A proline, set where a strand gives way to a loop, is the landmark of this site on the target, an IrrE N-terminal-like domain-containing protein. All structures and outcomes here are computed predictions, not laboratory measurements.

The target sequence: MNCVKCIKFEADKIIKKYVNELGYLDPMLIVKNLKRVHFSIEPLSDSVNGFYNYISPNKQMIIINSNLSEEEFNFTLFHELGHYFLGHKDKLLLNSSFTMNLKEEYQADLFATYMYMNYKDINQSKDICIYPKRISELKEKF

The starting minibinder, 66 residues long: DVFLAFLDFLNRMQHSNLSLAEKQREFRRFLRDNPAGIRNAHGGDPEAERFVIDLFTLIFEFVFEN

Computed backbone of the complex, before any changes:
């Protein structure tokens, strides 16, 4: 079971790795360094921001909707990376499947929220952060 | 929404005991059974319809055949 502290601990390992080496946090660089993950950006429907599919330990897939704003894109990519780094192996996971893997979607949202907060802080963004409504409450967990 | 239906379809096939041939048959059935959703996914453009079919096919093949 992944509690908020466990998710923070896993995320902090990733943050330290990339920030210590590069001085910034970039979800695109993170996903491109995952050798066993096929990553692409595709024009999905407006109801699907992206998805993660665990096929096998050596074959995983992340697809992000090309129609997202920059902020939505980065948050969504962190969400799908959450499935990868938290070890979610229940095959295909998507935000809109309310009866399947709701716990893992919540955990991926927690991971993404923490990563995105650090992404904004570390990259020294001065812009006001606009979060999707479903995750505004999750910020307060950290 | 046909993308949500497709993702549900993939999930069902990944959890099934069907052979690859049977999964391919179910995929062809999925495409046949969702013509309006596929056609209207990007505003009814015939070229967008072909793109959606090709994308679903690419994903299906990646997940189950490669």
């Amino acid at each position: 079971m992944n509690c908020v502290k466990c998710i923070k601990f896993e995320a902090d390992k990733i943050i330290k790795k990339y920030v210590n080496e590069l001085g910034y946090l970039d979800p695109m660089l993170i996903v491109k360094n995952l050798k066993r993950v096929h990553f692409s950006i595709e024009p999905l429907s407006d109801s699907v921001n992206g998805f993660y599919n665990y096929i096998s330990p050596n074959k995983q897939m992340i697809i992000i909707n090309s129609n997202l704003s920059e902020e939505e894109f980065n948050f969504t990519l962190f969400h799908e990376l959450g499935h990868y780094f938290l070890g979610h192996k229940d095959k295909l996971l998507l935000n809109s499947s309310f009866t399947m893997n709701l716990k893992e979607e919540y955990q991926a949202d927690l991971f993404a929220t923490y990563m995105y907060m650090n992404y904004k802080d570390i990259n020294q963004s001065k812009d006001i952060c606009i979060y999707p409504k479903r995750i505004s409450e999750l910020k307060e967990k950290f | 929404d046909v993308f949500l239906a497709f993702l549900d379809f993939l999930n069902r096939m990944q959890h099934s005991n069907l052979s690859l041939a049977e999964k391919q048959r179910e995929f062809r059935r999925f495409l046949r059974d969702n013509p309006a959703g596929i056609r209207n996914a990007h505003g009814g453009d015939p070229e967008a319809e072909r793109f959606v079919i090709d994308l679903f096919t690419l994903i299906f093949e990646f997940v189950f055949e490669n």

Each candidate is made from, and compared with, the best design so far, called the reference.

Binder Leu4, in helix 1, touches target Val48, while binder Phe62, in helix 4, rests against target His38, Ile55, Lys59 and Met61. Does a candidate with L4R and F62N outperform the reference? No, its predicted binding is far worse, and it has no reliable pose. Losing hydrophobic contact probably hurts, but either mutation could be responsible.

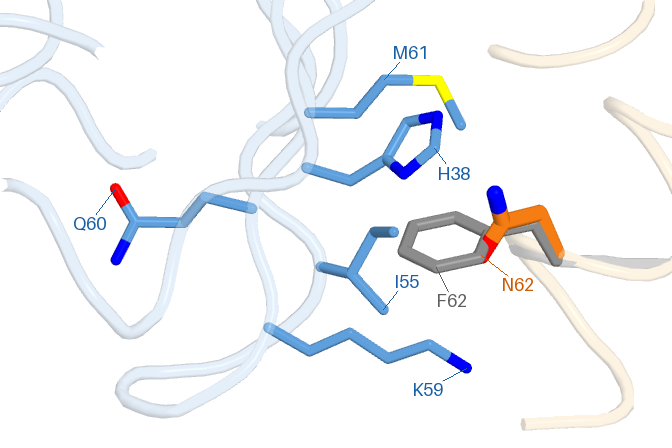
F62N, overlaid on the reference pose, with the old side chain gray, the new one orange, and target His38, Ile55, Lys59 and Met61 blue. Dashes in these pictures mark polar contacts in a single prediction; the discussion ignores those that don't recur across predictions.

Binder Phe3 lies against target loop residues Leu44 and Ser45. Does F3H cost us any binding? Yes, predicted binding falls. The binder's placement becomes uncertain, perhaps because a smaller, more polar ring covers the target's leucine less well.

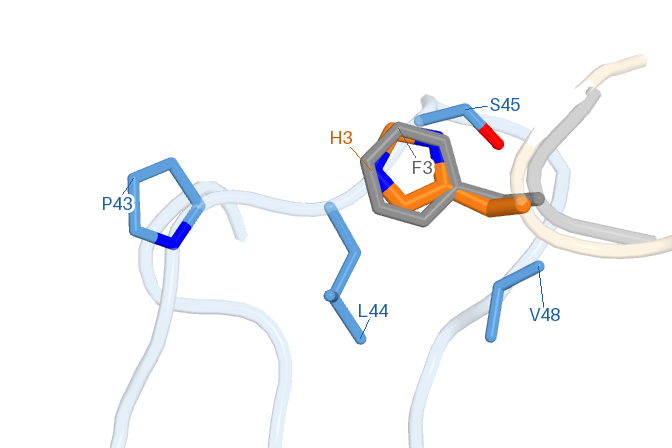
F3H beside target Leu44 and Ser45.

What happens to affinity if F3H, at that same loop contact, is paired with F9W, where binder Phe9 has no steady target partner? Predicted affinity drops. No dependable pose emerges, and the histidine alone may account for the loss.

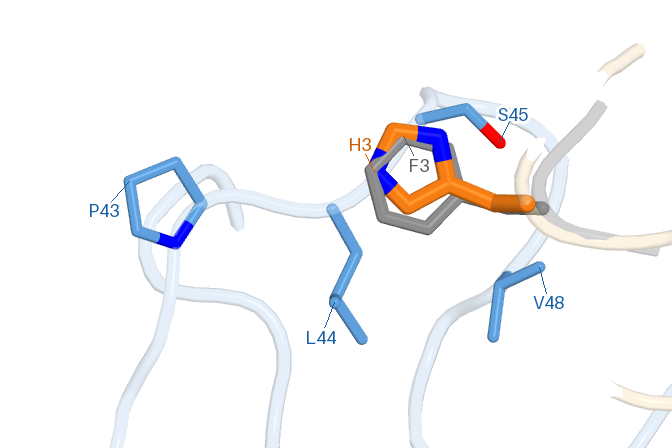
F3H in the double mutant, near target Pro43, Leu44, Ser45 and Val48.

Binder Asp1 hydrogen-bonds to target Ser45 and Ser47. Does D1L raise, lower or preserve binding? It lowers predicted binding and leaves the pose unsettled. A leucine side chain cannot accept hydrogen bonds from serines, a likely reason.

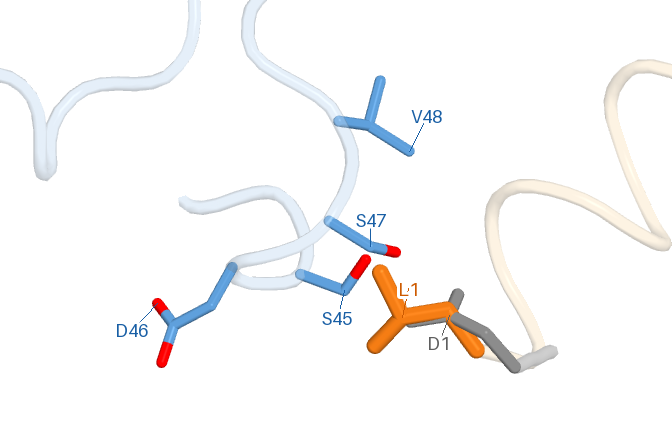
D1L, overlaid on the reference pose, near target Ser45 and Ser47.

Does F9W alone, at a helix 1 position without steady target contact, outperform the reference? Yes, its predicted binding is far better, and it becomes the reference. The tryptophan makes no steady contact either. Elsewhere, binder Leu4 gains target Ser47 and binder Asn11 gains target Leu92, while binder Ile59 leaves target Met61. The larger ring may adjust the binder's own packing, but the contacts offer no direct explanation.

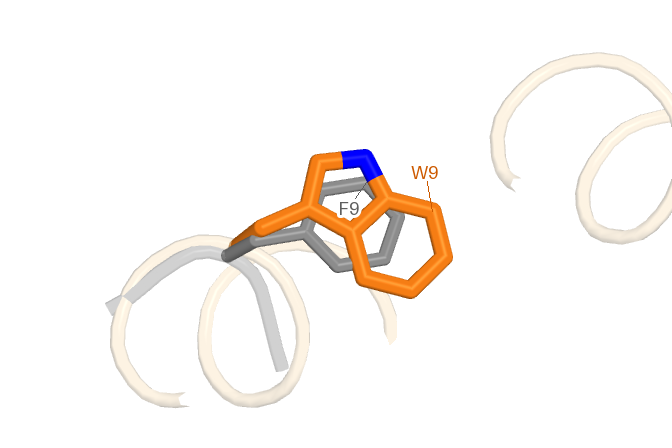
F9W, with no target residue close enough to draw.

Binder Leu55, in helix 4, sits against Glu42 on a target strand. Does L55Y cost any binding? Yes, the predicted loss is large. With no trustworthy pose, we can only suspect that tyrosine is too bulky here.

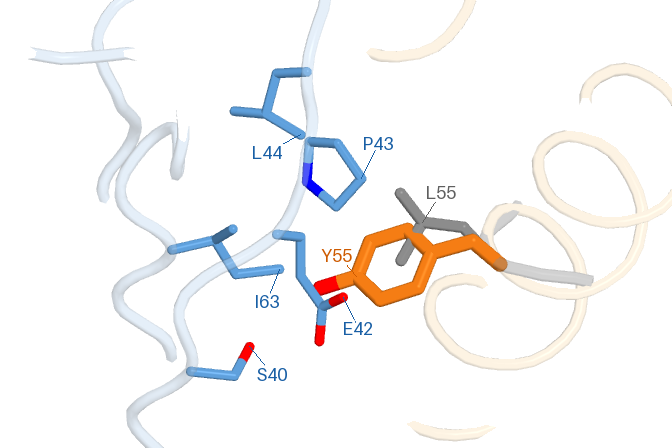
L55Y, overlaid on the reference pose, near target Glu42, Pro43 and Ile63.

What does F3E, replacing the binder's ring against target Leu44 and Ser45, do to affinity? It sharply reduces predicted affinity, and no clear binding arrangement remains. A charged group is probably a poor cover for the target's leucine.

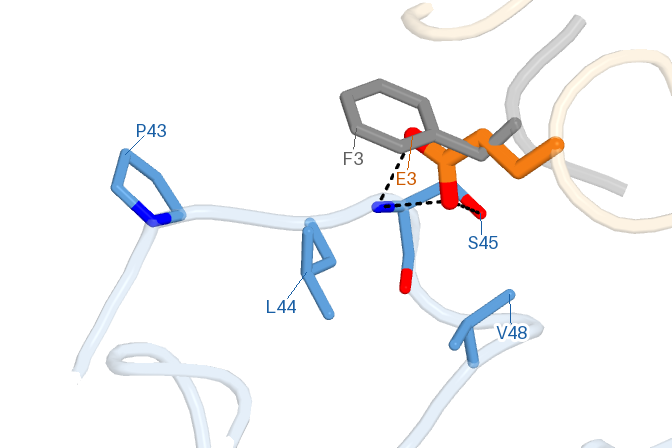
F3E beside target Leu44 and Ser45.

Binder His42, in a loop, touches target Pro43 and hydrogen-bonds to its backbone. Does H42L raise, lower or preserve binding? It greatly lowers computed binding. Leucine touches target Pro43 and Leu44 but cannot make the hydrogen bond, and binder Leu4 and Leu10 lose target Ser47 and Leu92, respectively. Nonpolar contact seems a poor substitute for that bond.

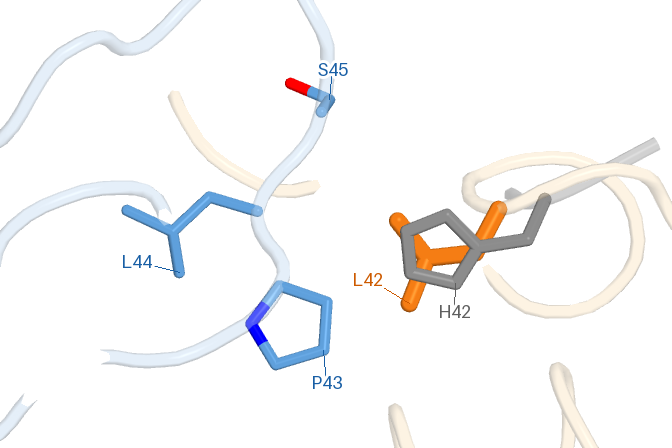
H42L beside target Pro43, Leu44 and Ser45.

Binder Leu10, in helix 1, meets Leu92 in a target loop. Does the L10F candidate outperform the reference? No, it is predicted to bind far less well and cannot be placed with confidence. A broad, rigid ring may not fit where the two leucines meet.

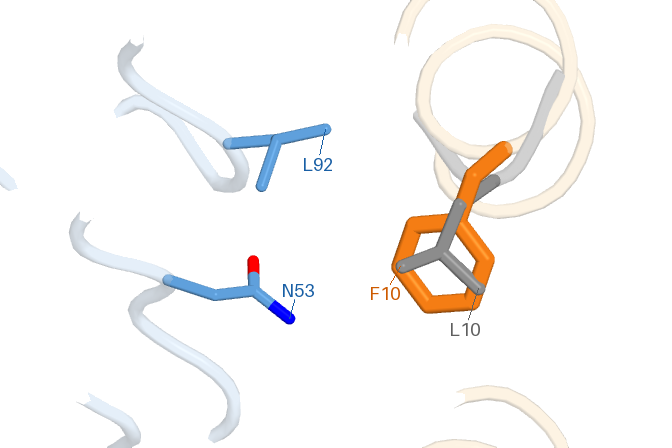
L10F near target Asn53 and Leu92.

Binder Asn11 touches target Leu92, and binder Phe62 spans target His38, Ile55, Lys59 and Met61. Do N11V and F62L together cost any binding? Yes, a great deal in the prediction. The valine only grazes target Asn53 and Lys91. The leucine keeps target His38, Met61 and a backbone hydrogen bond to Lys59, but no longer nestles against Ile55 or Lys59. Binder Gln14 gains a bond to the backbone of target Tyr54, yet binder Leu7 and Leu10 both leave target Leu92. Poorer packing along both helices may explain the loss, though neither mutation is isolated.

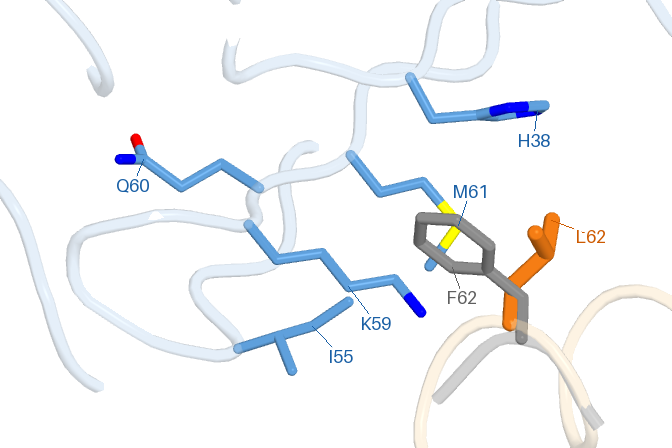
F62L among target His38, Ile55, Lys59 and Met61.

Binder His15, in helix 1, leans on target Lys91. What does H15F do to affinity? It leaves predicted affinity about the same, so the reference stays. Phenylalanine touches the same lysine, suggesting that either ring serves.

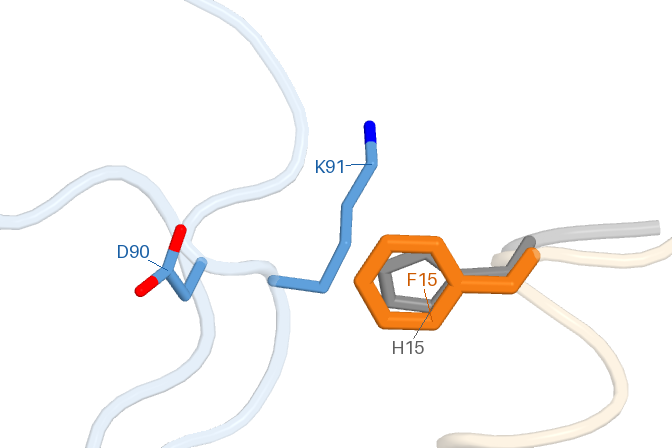
H15F near target Asp90 and Lys91.

In the reference, binder Asp1 hydrogen-bonds to target Ser45, and binder Leu7 sits among target Val48, Phe51, Leu92 and Leu94. Do D1T and L7Y raise, lower or preserve binding? They lower predicted binding steeply, leaving no reliable pose. Tyrosine may crowd this hydrophobic cluster, though losing the aspartate could also matter.

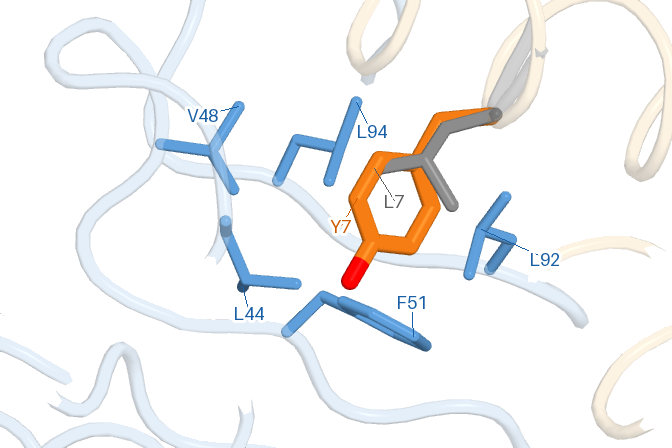
L7Y, overlaid on the reference pose, among target Val48, Phe51, Leu92 and Leu94.

Does F62I, replacing the binder's ring across target His38, Ile55, Lys59 and Met61, outperform the reference? No, its modelled binding is weaker. Isoleucine keeps the backbone bond to target Lys59 but, like leucine, packs only against target His38 and Met61. The patch appears to need the reach of an aromatic ring.

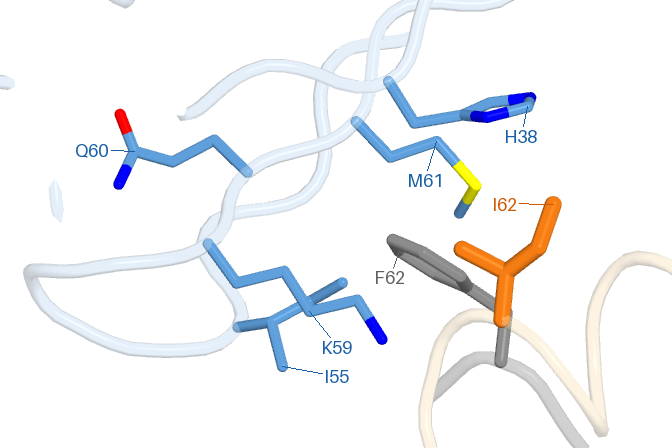
F62I among target His38, Ile55, Lys59 and Met61.

Binder Phe51, in helix 4, presses on target Pro43. Does F51M cost us anything? No, predicted binding improves, and F51M joins F9W in the reference. Methionine only brushes the proline, and binder His42 stops packing against it while keeping its hydrogen bond. These reduced contacts do not explain the gain, though a flexible side chain might relieve crowding.

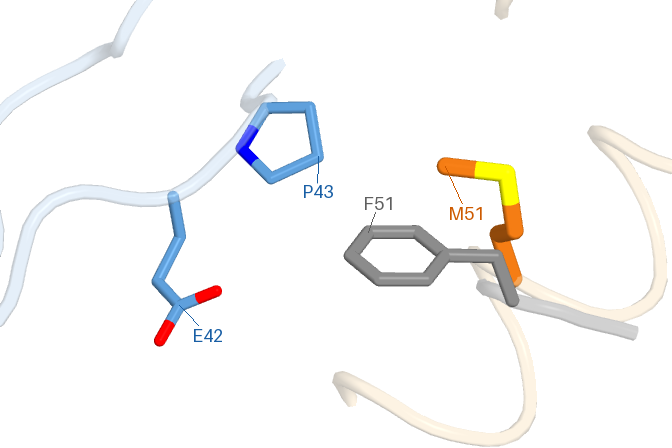
F51M near target Glu42 and Pro43.

What does H42F do to affinity, given that binder His42 bonds to the backbone of target Pro43? It reduces expected affinity severely. Phenylalanine lies against target Pro43 and Leu44, as leucine does, suggesting that a ring is not enough without a hydrogen-bond donor.

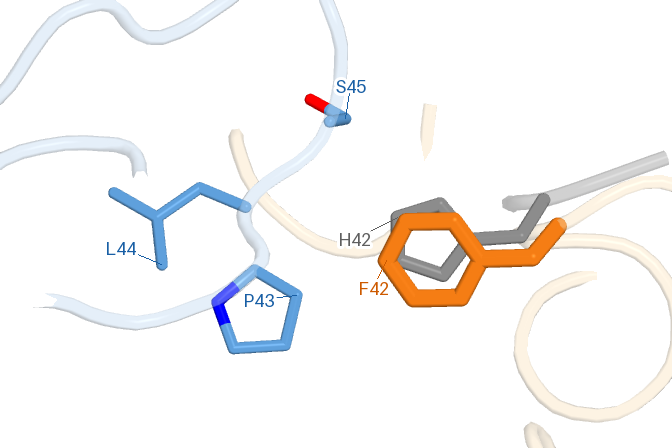
H42F beside target Pro43, Leu44 and Ser45.

Does H42N, which puts an amide in place of that same histidine bonded to target Pro43, raise, lower or preserve binding? It lowers predicted binding. Asparagine skims target Pro43, Leu44 and Ser45 without making the bond. It can donate hydrogen bonds, but probably lacks the reach or angle here.

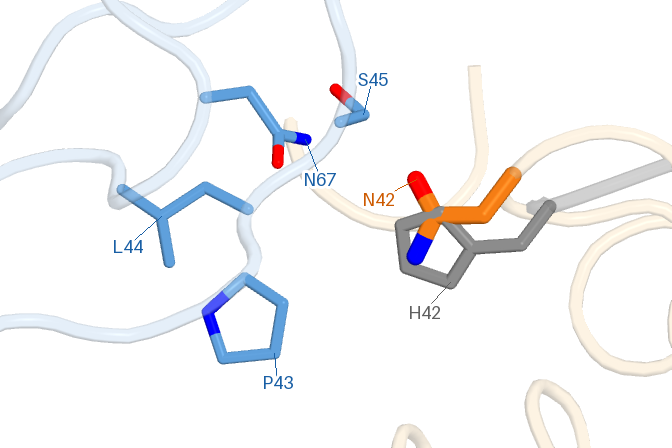
H42N near target Pro43, Leu44, Ser45 and Asn67.

Binder Val63, in helix 4, contacts target Ile55. Does the V63Q candidate outperform the reference? No, its predicted binding falls far short. Glutamine keeps that contact and hydrogen-bonds to target Asn53, while binder Gln14 loses its own bond to that residue. Other helix 1 contacts shift too, with target Phe51 meeting binder Phe3 instead of binder Leu7. The new glutamine may compete for an occupied partner and unsettle the neighbouring helix.

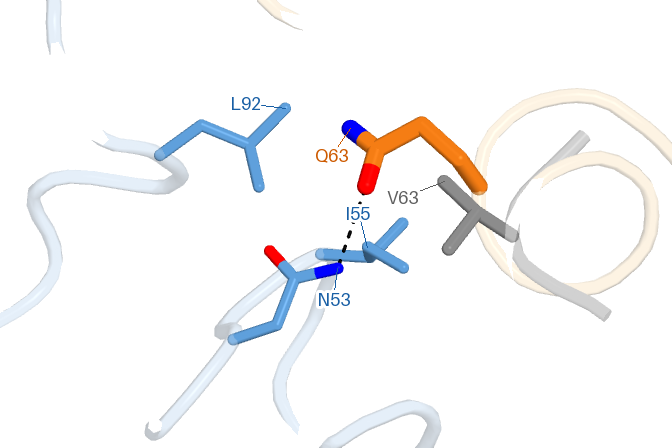
V63Q near target Asn53, Ile55 and Leu92.

Binder Leu4 touches target Val48, while binder Leu58, in helix 4, has no steady target contact. Do L4K and L58R cost any binding? No, they gain predicted binding, and both enter the reference. The lysine lies along target Ser47 and Val48, and the arginine forms a salt bridge with target Glu42. Binder His15 also reaches target Leu93, and binder Asn66 makes a backbone hydrogen bond to target Lys59. Charge pairing is a plausible cause, but neither mutation can be credited alone.

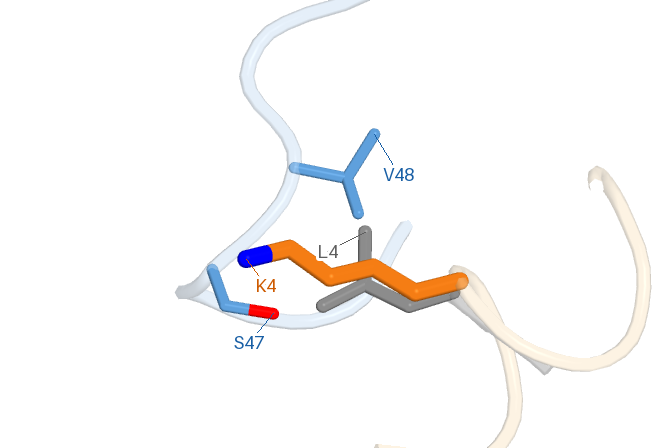
L4K beside target Ser47 and Val48.

What does F3D do to affinity, where binder Phe3 covers target Leu44 and Ser45? It reduces predicted affinity. Aspartate still touches target Leu44, as binder His42 now does, and bonds to the backbone of target Ser45. That bond apparently cannot repay the loss of a broad hydrophobic face.

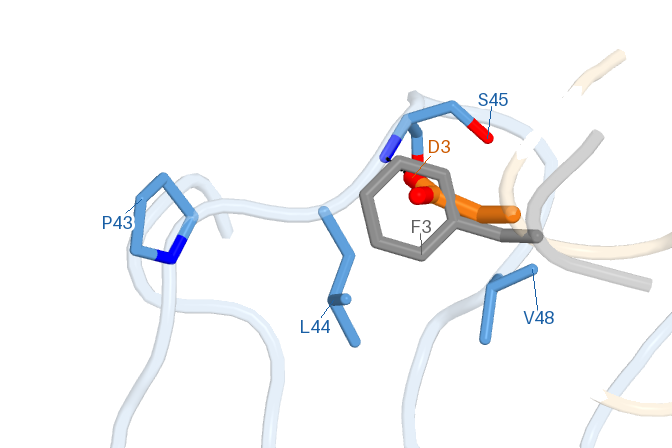
F3D beside target Leu44 and Ser45.

The best design overall carries L4K, F9W, F51M and L58R. It is predicted to bind far better than the start, and its interface is modelled with confidence.

Its sequence: DVFKAFLDWLNRMQHSNLSLAEKQREFRRFLRDNPAGIRNAHGGDPEAERMVIDLFTRIFEFVFEN

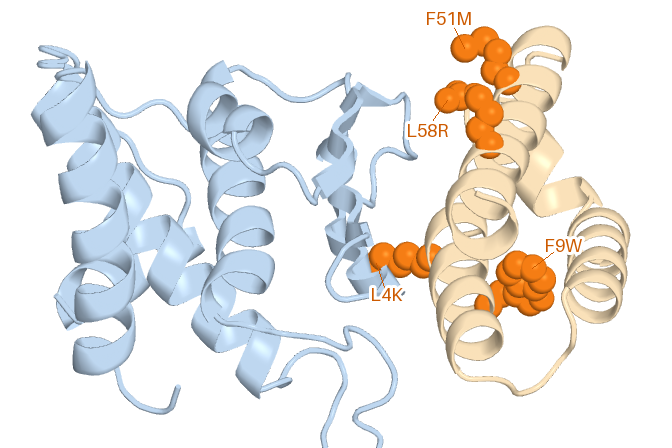
The final complex, with the target pale blue, the binder pale orange and the side chains that differ from the start as orange spheres.

Along the target loop from Pro43 to Val48, the predictions favor a binder with aspartate at position 1 for the serines, phenylalanine at 3 for the leucine, and histidine at 42 for the proline's backbone. Across the target's strands they favor an aromatic ring at binder position 62, with modest aliphatic side chains at 55 and 63, leaving target Asn53 to binder Gln14. Leucine is preferred at binder position 10 and possibly at 7, while 15 accepts either ring tried.

The predictions also favor a binder with tryptophan at 9, away from direct contact, methionine at 51, and the combination of lysine at 4 with arginine at 58, the latter facing target Glu42. They argue against polar replacements at binder positions 3 and 63, bulky rings at 10 and 55, smaller side chains at 62, and anything at 42 that gives up the hydrogen bond to the target's backbone.